The target is tRNA pseudouridine synthase A from unclassified Flavobacteriales, possibly a single domain of it.

Target sequence: MKDFQKRYLLKISYVGTNYSGWQIQSNASSIQGSIMHCLKFLLNNEISLIVGAGRTDAGVHAINFFAHFDYLHELDCDHLSYKLNRFLSPDISIHYVRPISNNFHARFSAISRRYEYWISNFKDPFLYKRSYFLYNNIDFQKINDGAKIFIGTHNFSNFSKTKCSNNICIVHSTSWIQKKEVLVFSITANRFLHNMVRSIVGSLIYLGLNKITLTDLESYLNNENNCKFTYSVPACGLHLVNVKYPKKYSIEDN

Starting minibinder: GRVFYTGELEDLDADELSELADEMAVYYADQFGYSVLDWWWAMDPDDHNIVIFYFLFMDDDGDEHWFALTAISIDGELHLSLRRI

Co-folded model of the target and the binder:
């Protein structure tokens, strides 16, 4: 812990369409970079690096996202929130800035994350770049049955874009919900691997189109053929909806 | 010590940085006798040859240990400084 720095929490939402994800990368626009640029301008380059709750890929959206940064001085947090919102692109909203315990870490303190994937069944201009428009009819009973397979503790390596040393995730819940304008997949887990939700949804769509069977899906999850599932749905339908933290940090559970 | 990467950090894309982070996490967890629970990285906005890697480890008693590794590439050589956080 850095001596005498004060930690601040940011609650953020963003439309990711025009960004190469949350993370700063060389030669690419990022949500993190946009917010960092604004904060450095407003606070005269005296802030720490912003640490986000997770990584969202290019084109992925966040409804409720959290980040922290450290700063040596007291902040008028309401005024800073106002200035940030005036400076930032319409794609990015700062819901609030507030002080938080120095023991808080936006990524490591998180208990779980909830994603939604939005699928529209007609060409809807009000969902453009915020949903996946799918012409084909999918078997709703099959995708419901398939979604249940993912609940629990599993090795998700076959649903990840990259290999890593820890592929164990605990999925707490899944559901498909048909809303008026959009079919929504919801998944809550302690953690997610790279591209994991988009690969899971891709597999459920293939199941619902009869391109794979339920047995095929189970074999990917059980690592029986040790072969990655290769279809990934477009980023534009994916929304990070909530990040859950311990109650001691007084962060709302959405 | 182990050489994790030769070259400039700014030349790595997000997937490559993530693979590097996982490799480093495994190495440092092994040095302490810990297991890897999670990792993350954050690239400096002004100097893309500076990356901070974050590690979440667990010991045999189930206690969590948090680390940060400052990585700076200079002339193709990676300079590392590990600290507890």
């Amino acid at each position: 812990m850095k001596d005498f720095q004060k930690r601040y929490l940011l609650k953020i939402s963003y439309v990711g369409t025009n960004y190469s994800g949350w993370q700063i990368q060389s030669n690419a626009s990022s949500i993190q970079g946009s917010i960092m640029h604004c904060l450095k301008f407003l606070l005269n380059n005296e802030i720490s690096l912003i640490v986000g709750a997770g990584r969202t890929d290019a084109g992925v959206h966040a409804i409720n996202f959290f980040a922290h940064f450290d700063y040596l001085h007291e902040l008028d947090c309401d005024h800073l929130s106002y200035k940030l919102n005036r400076f930032l692109s319409p794609d990015i909203s700062i819901h609030y800035v507030r002080p938080i315990s120095n023991n808080f870490h936006a990524r490591f303190s998180a208990i779980s994350r909830r994603y939604e994937y939005w699928i529209s069944n007609f060409k809807d201009p009000f969902l453009y770049k915020r949903s996946y428009f799918l012409y084909n009819n999918i078997d709703f009973q099959k995708i419901n049955d398939g979604a249940k397979i993912f609940i629990g503790t599993h090795n998700f390596s076959n649903f990840s874009k990259t290999k890593c040393s820890n592929n164990i995730c605990i999925v707490h819940s899944t559901s498909w919900i048909q809303k008026k304008e959009v079919l929504v997949f919801s998944i809550t887990a302690n953690r997610f691997l790279h591209n994991m939700v988009r690969s899971i949804v891709g597999s459920l769509i293939y199941l619902g189109l009869n391109k794979i069977t339920l047995t095929d899906l189970e074999s990917y999850l059980n690592n029986e053929n040790n072969c990655k599932f290769t279809y990934s749905v477009p980023a534009c339908g994916l929304h990070l909806v909530n990040v859950k933290y311990p109650k001691k940090y007084s962060i709302e559970d959405n | 010590g182990r050489v994790f990467y030769t070259g400039e950090l700014e030349d790595l894309d997000a997937d490559e940085l993530s693979e590097l982070a996982d490799e480093m996490a495994v190495y440092y967890a092994d040095q302490f006798g810990y297991s890897v629970l999670d990792w993350w990285w954050a690239m400096d906005p002004d100097d893309h040859n500076i990356v901070i890697f974050y590690f979440l480890f667990m010991d045999d008693d189930g206690d969590e240990h948090w680390f940060a590794l400052t990585a700076i590439s200079i002339d193709g050589e990676l300079h590392l400084s590990l600290r507890r956080i």

Nothing here comes from a binding experiment: every structure and every outcome is a computed prediction.

## Step 1: D15N

D15, in the binder's first helix, forms a salt bridge with target R55, hydrogen-bonds to H194 and rests against T162. With asparagine in its place, the design is predicted to bind more weakly, and no reliable pose emerges. Asparagine keeps the size but drops the charge, so the starting design probably depends on the attraction to R55. The edit is discarded.

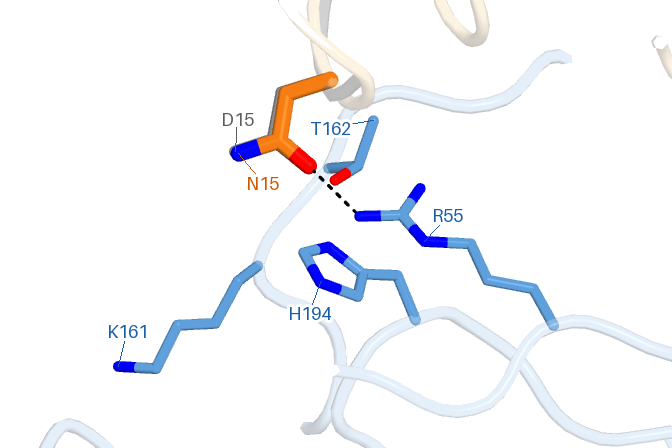
D15N near target R55, K161, T162 and H194, with the old side chain in gray, the new one in orange and target residues in blue. The close-ups each come from a single predicted structure, whose polar contacts are dashed; the text goes by what most predictions agree on, which may be fewer bonds.

## Step 2: W66R

W66, on the binder's third strand, lies against target H105 and F108. The arginine variant underperforms in silico. Its placement on the target is too uncertain to read contacts from, though the interface as it stands may be unable to spare the tryptophan's broad surface. The working design is unchanged.

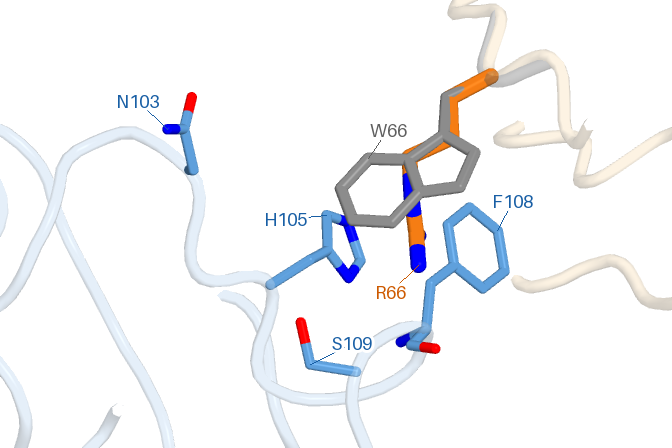
W66R, with the variant overlaid on the earlier design's pose, near target N103, H105, F108 and S109.

## Step 3: P45K

P45 sits in a binder loop and nestles against target I24, M36, K40 and L49. Lysine here makes a poorer predicted binder, with no dependable pose. A compact, rigid proline plausibly suits this largely nonpolar patch, whereas lysine would loosen the loop and bring a positive charge near target K40. Proline stays.

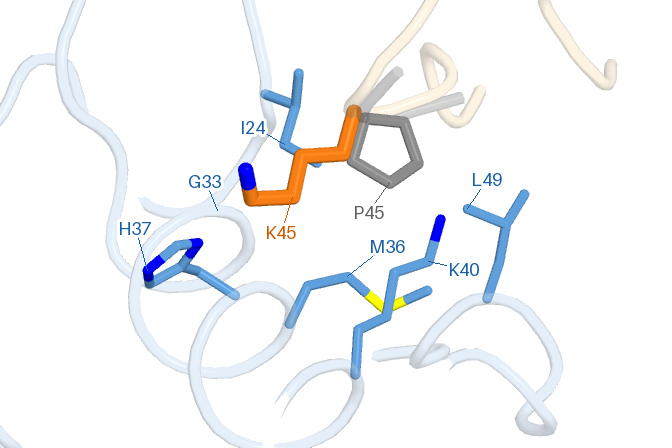
P45K near target I24, M36, K40 and L49.

## Step 4: E19Y

E19, in the binder's first helix, only grazes target T162. Tyrosine leaves predicted binding about the same. The ring does settle against target T162 and K163, but added contact at this polar edge apparently earns little, and the edit is not kept.

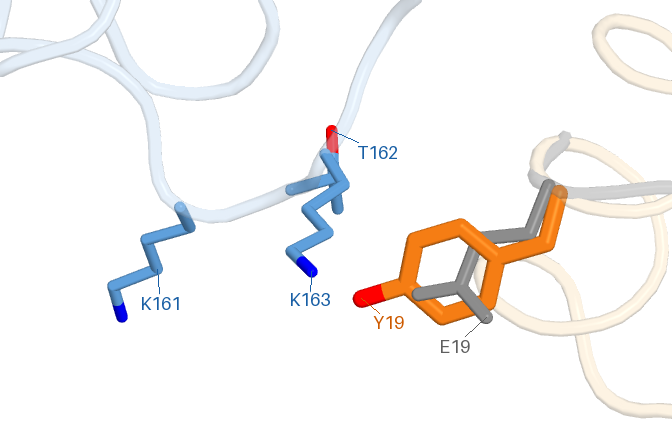
E19Y beside target K161, T162 and K163.

## Step 5: F55M

F55, on the binder's second strand, has only a glancing contact with target F108. The methionine variant performs about equally in silico. It is just as marginal a partner for F108, which suggests that this side chain contributes little to the interface. F55 remains.

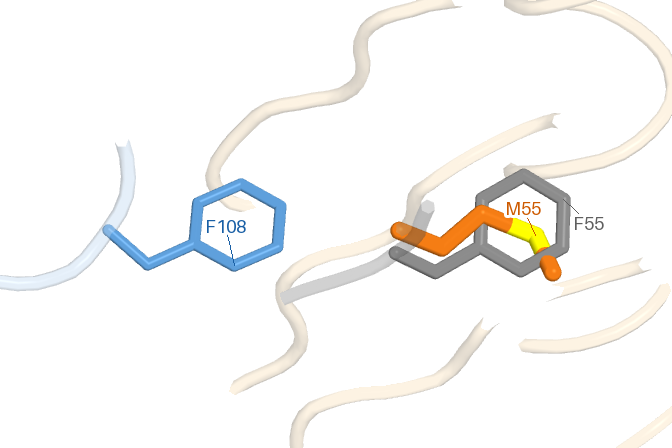
F55M with target F108.

## Step 6: A42D

A42, on the binder's first strand, makes a small nonpolar contact with target L49. With aspartate, the design is predicted to bind more tightly. D42 gives up L49 and hydrogen-bonds to target Q32, a polar partner that a methyl group cannot satisfy. That bond is the likely source of the gain, and A42D enters the working design.

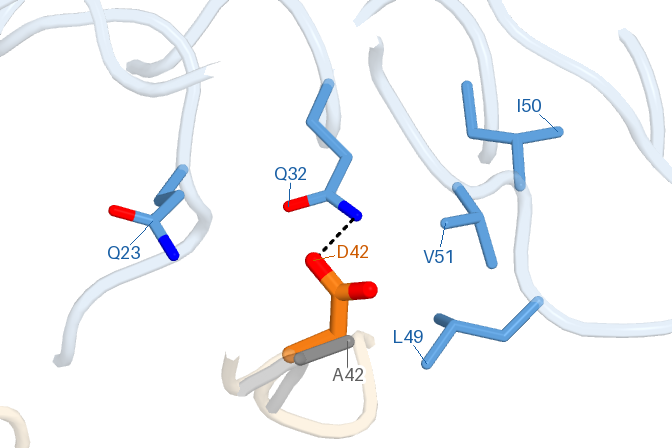
A42D among target Q23, Q32, L49, I50 and V51.

## Step 7: L56F

L56, on the binder's second strand, presses against target F108. Swapping in phenylalanine makes no real difference to predicted binding. The new ring meets the same target residue and seems to offer nothing beyond what leucine supplies, so leucine is retained.

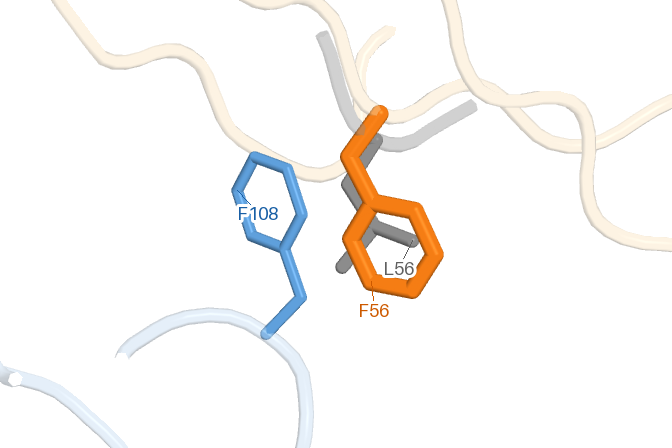
L56F next to target F108.

## Step 8: W40D

In the working design, W40 on the binder's first strand lies against target Q23, G54, R55 and R107. The aspartate variant is a far better predicted binder. D40 forms salt bridges with both arginines, sits snugly against them and hydrogen-bonds to Q23. A site flanked by positive charges probably gains more from a small acid than from a bulky ring.

The surrounding contacts shift too. Binder W39 now touches target R55 and hydrogen-bonds to it through the backbone, while binder D15 loses its salt bridges to target R55 and K161 and its contact with T162. In effect, R55 changes partners from the helix to the strand. W40D joins A42D in the working design.

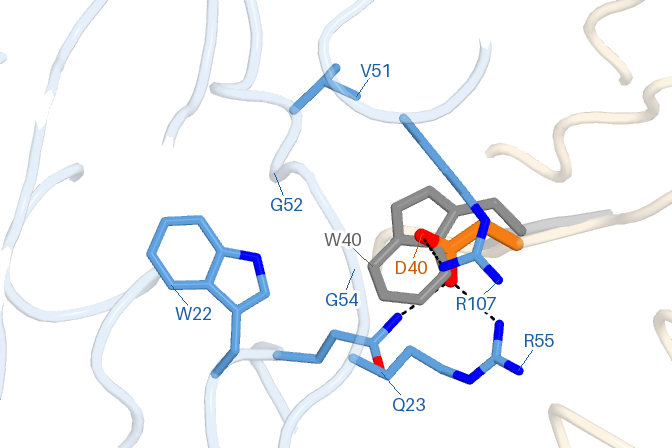
W40D with target Q23, G54, R55 and R107 among the surrounding residues.

## Step 9: E23D

E23, in the binder's first helix, has no lasting contact with the target. Shortening it to aspartate yields an equally good predicted binder. D23 also finds no partner, as expected for a position away from the interface. Binder D40 loses its close packing against target R55, at no evident cost. The edit is set aside.

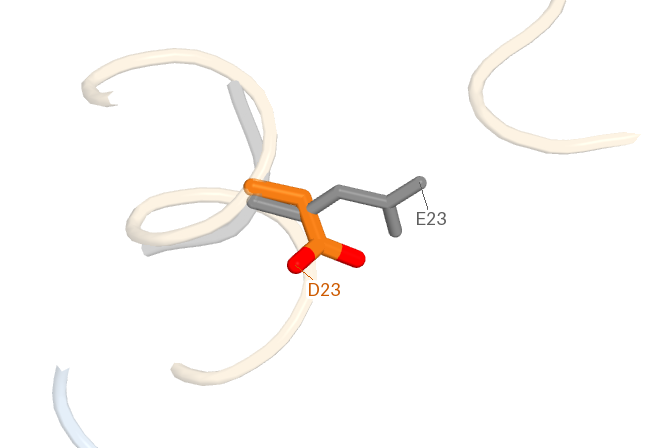
E23D, with no target residue near enough to be drawn.

## Step 10: L56Y

Binder L56, the neighbor of target F108, now becomes tyrosine. This variant is predicted to bind more weakly. Y56 still leans on F108, while binder D15 regains target T162 and binder D40 loses its packing against target R55.

These contacts do not explain the decline, since the same D40 change was harmless in step 9. Phenylalanine was tolerated here, so the hydroxyl is a likelier culprit than the ring, although that comparison predates W40D. L56 stays.

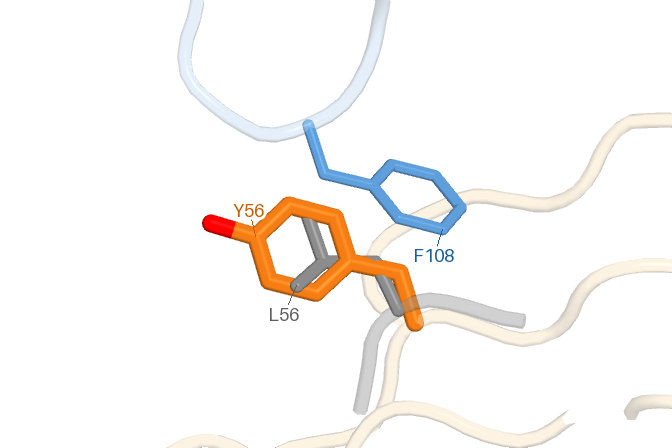
L56Y next to target F108.

## Step 11: A14Y

A14, in the binder's first helix, touches target Q25. With tyrosine, the design holds level in silico. Y14 keeps Q25, reaches target R55 and H194, and hydrogen-bonds to R55. There is evidently room for a large side chain, but the extra contacts bring no predicted benefit, perhaps because the first strand already engages R55. Alanine is kept.

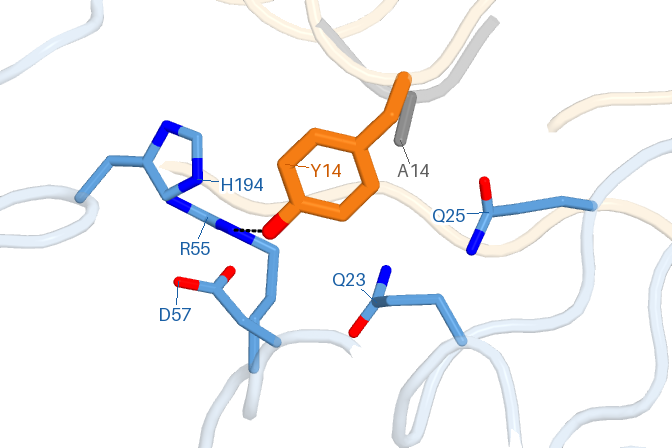
A14Y near target Q23, Q25, R55, D57 and H194.

## Step 12: L37I

L37, on the binder's first strand, makes a backbone hydrogen bond with target N166. Predicted binding is essentially unchanged with isoleucine. The bond persists, presumably because either side chain leaves the main chain in place. The working design keeps L37.

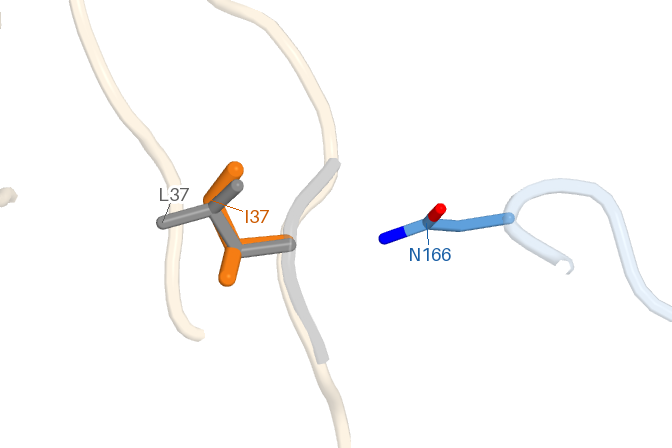
L37I beside target N166.

## Step 13: D38R

D38, also on the binder's first strand, forms a salt bridge with target R107. Arginine here underperforms in silico by a wide margin. The bridge is gone, and R38 sits close to the like charge of target R113. Binder W39 loses its backbone hydrogen bonds to target R55 and R107, along with its packing against R55.

New bonds appear, from binder S18 to target R55 and from binder D42 to target Q23 and R107, but they do not compensate. Reversing the charge in this basic region probably pushes the strand out of position. The edit is dropped.

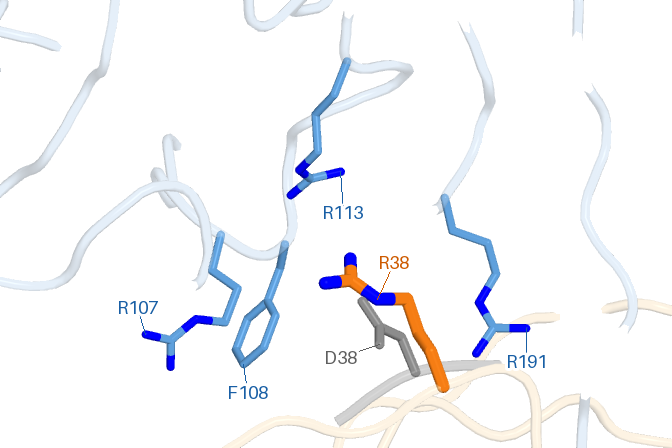
D38R near target R107, F108, R113 and R191.

## Step 14: E10A

E10, in a binder loop, hydrogen-bonds through its backbone to target S26. Trimmed to alanine, the design is predicted to bind about as tightly as before. A10 makes the same bond, so the glutamate side chain looks dispensable. The edit is not carried forward.

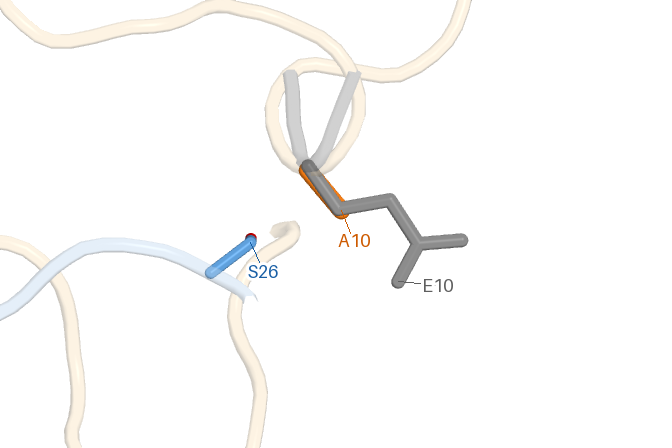
E10A beside target S26.

## Step 15: W66R

Binder W66 still lies against target H105 and F108, and the edit from step 2 is now made on a design carrying A42D and W40D. It outperforms the working design in silico. R66 gives up H105, keeps F108, and hydrogen-bonds to target S109 and the backbone of N103. Binder D38 also gains contact with F108.

Arginine can lay its long side chain along a ring while donating hydrogen bonds at its tip. Those bonds may pay off only once the new aspartates anchor the first strand, which would account for the opposite outcome earlier. The edit is kept.

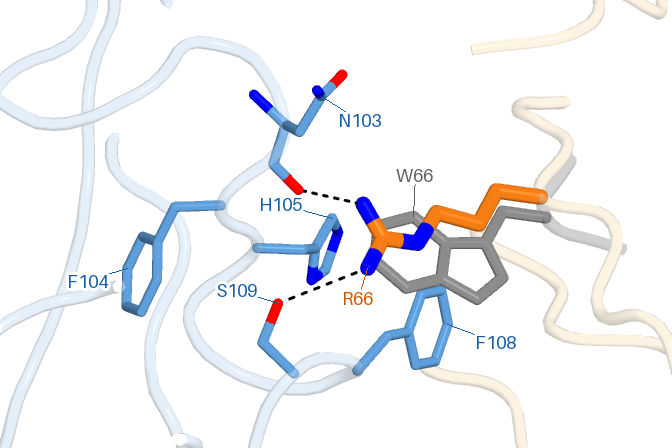
W66R among target N103, F104, H105, F108 and S109.

## The final design

The best design overall carries W40D, A42D and W66R. It is predicted to bind far more tightly than the starting minibinder, with a confidently modelled interface.

Final sequence: GRVFYTGELEDLDADELSELADEMAVYYADQFGYSVLDWDWDMDPDDHNIVIFYFLFMDDDGDEHRFALTAISIDGELHLSLRRI

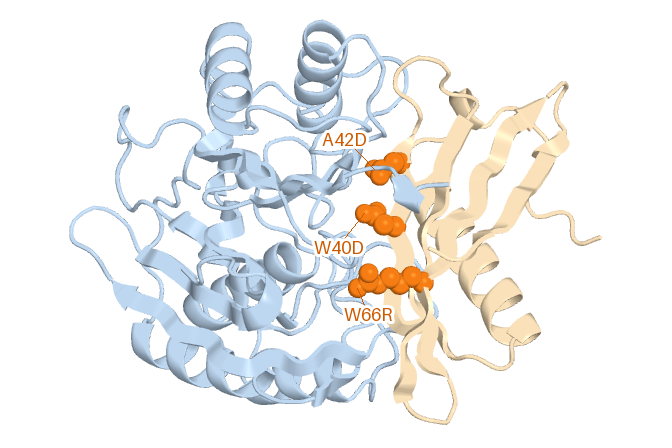
The whole final complex, with the target in pale blue, the binder in pale orange and the side chains that differ from the start as orange spheres.

## What this target wants

The predictions favor an acidic first strand on the binder: D38 paired with target R107, D40 with R55 and R107, and D42 hydrogen-bonded to Q32. Between them, binder W39 and W41 add backbone bonds to target R55, R107 and Q23. With that strand in place, arginine is preferred at binder position 66, where it reaches target N103, F108 and S109.

The predictions also favor compact proline at binder position 45, against target I24 and L49, and leucine or phenylalanine at 56, against F108. The charge of binder D15 matters in the starting design, though its salt bridge is absent from the final one. Binder positions 10, 14, 19, 23, 37 and 55 tolerate the edits tried without benefiting from them.

They argue against a positive charge at binder position 38, lysine at 45, tyrosine at 56 and a bulky ring at 40. On this surface, matching charges and hydrogen-bond partners does more for predicted binding than enlarging side chains to add contact.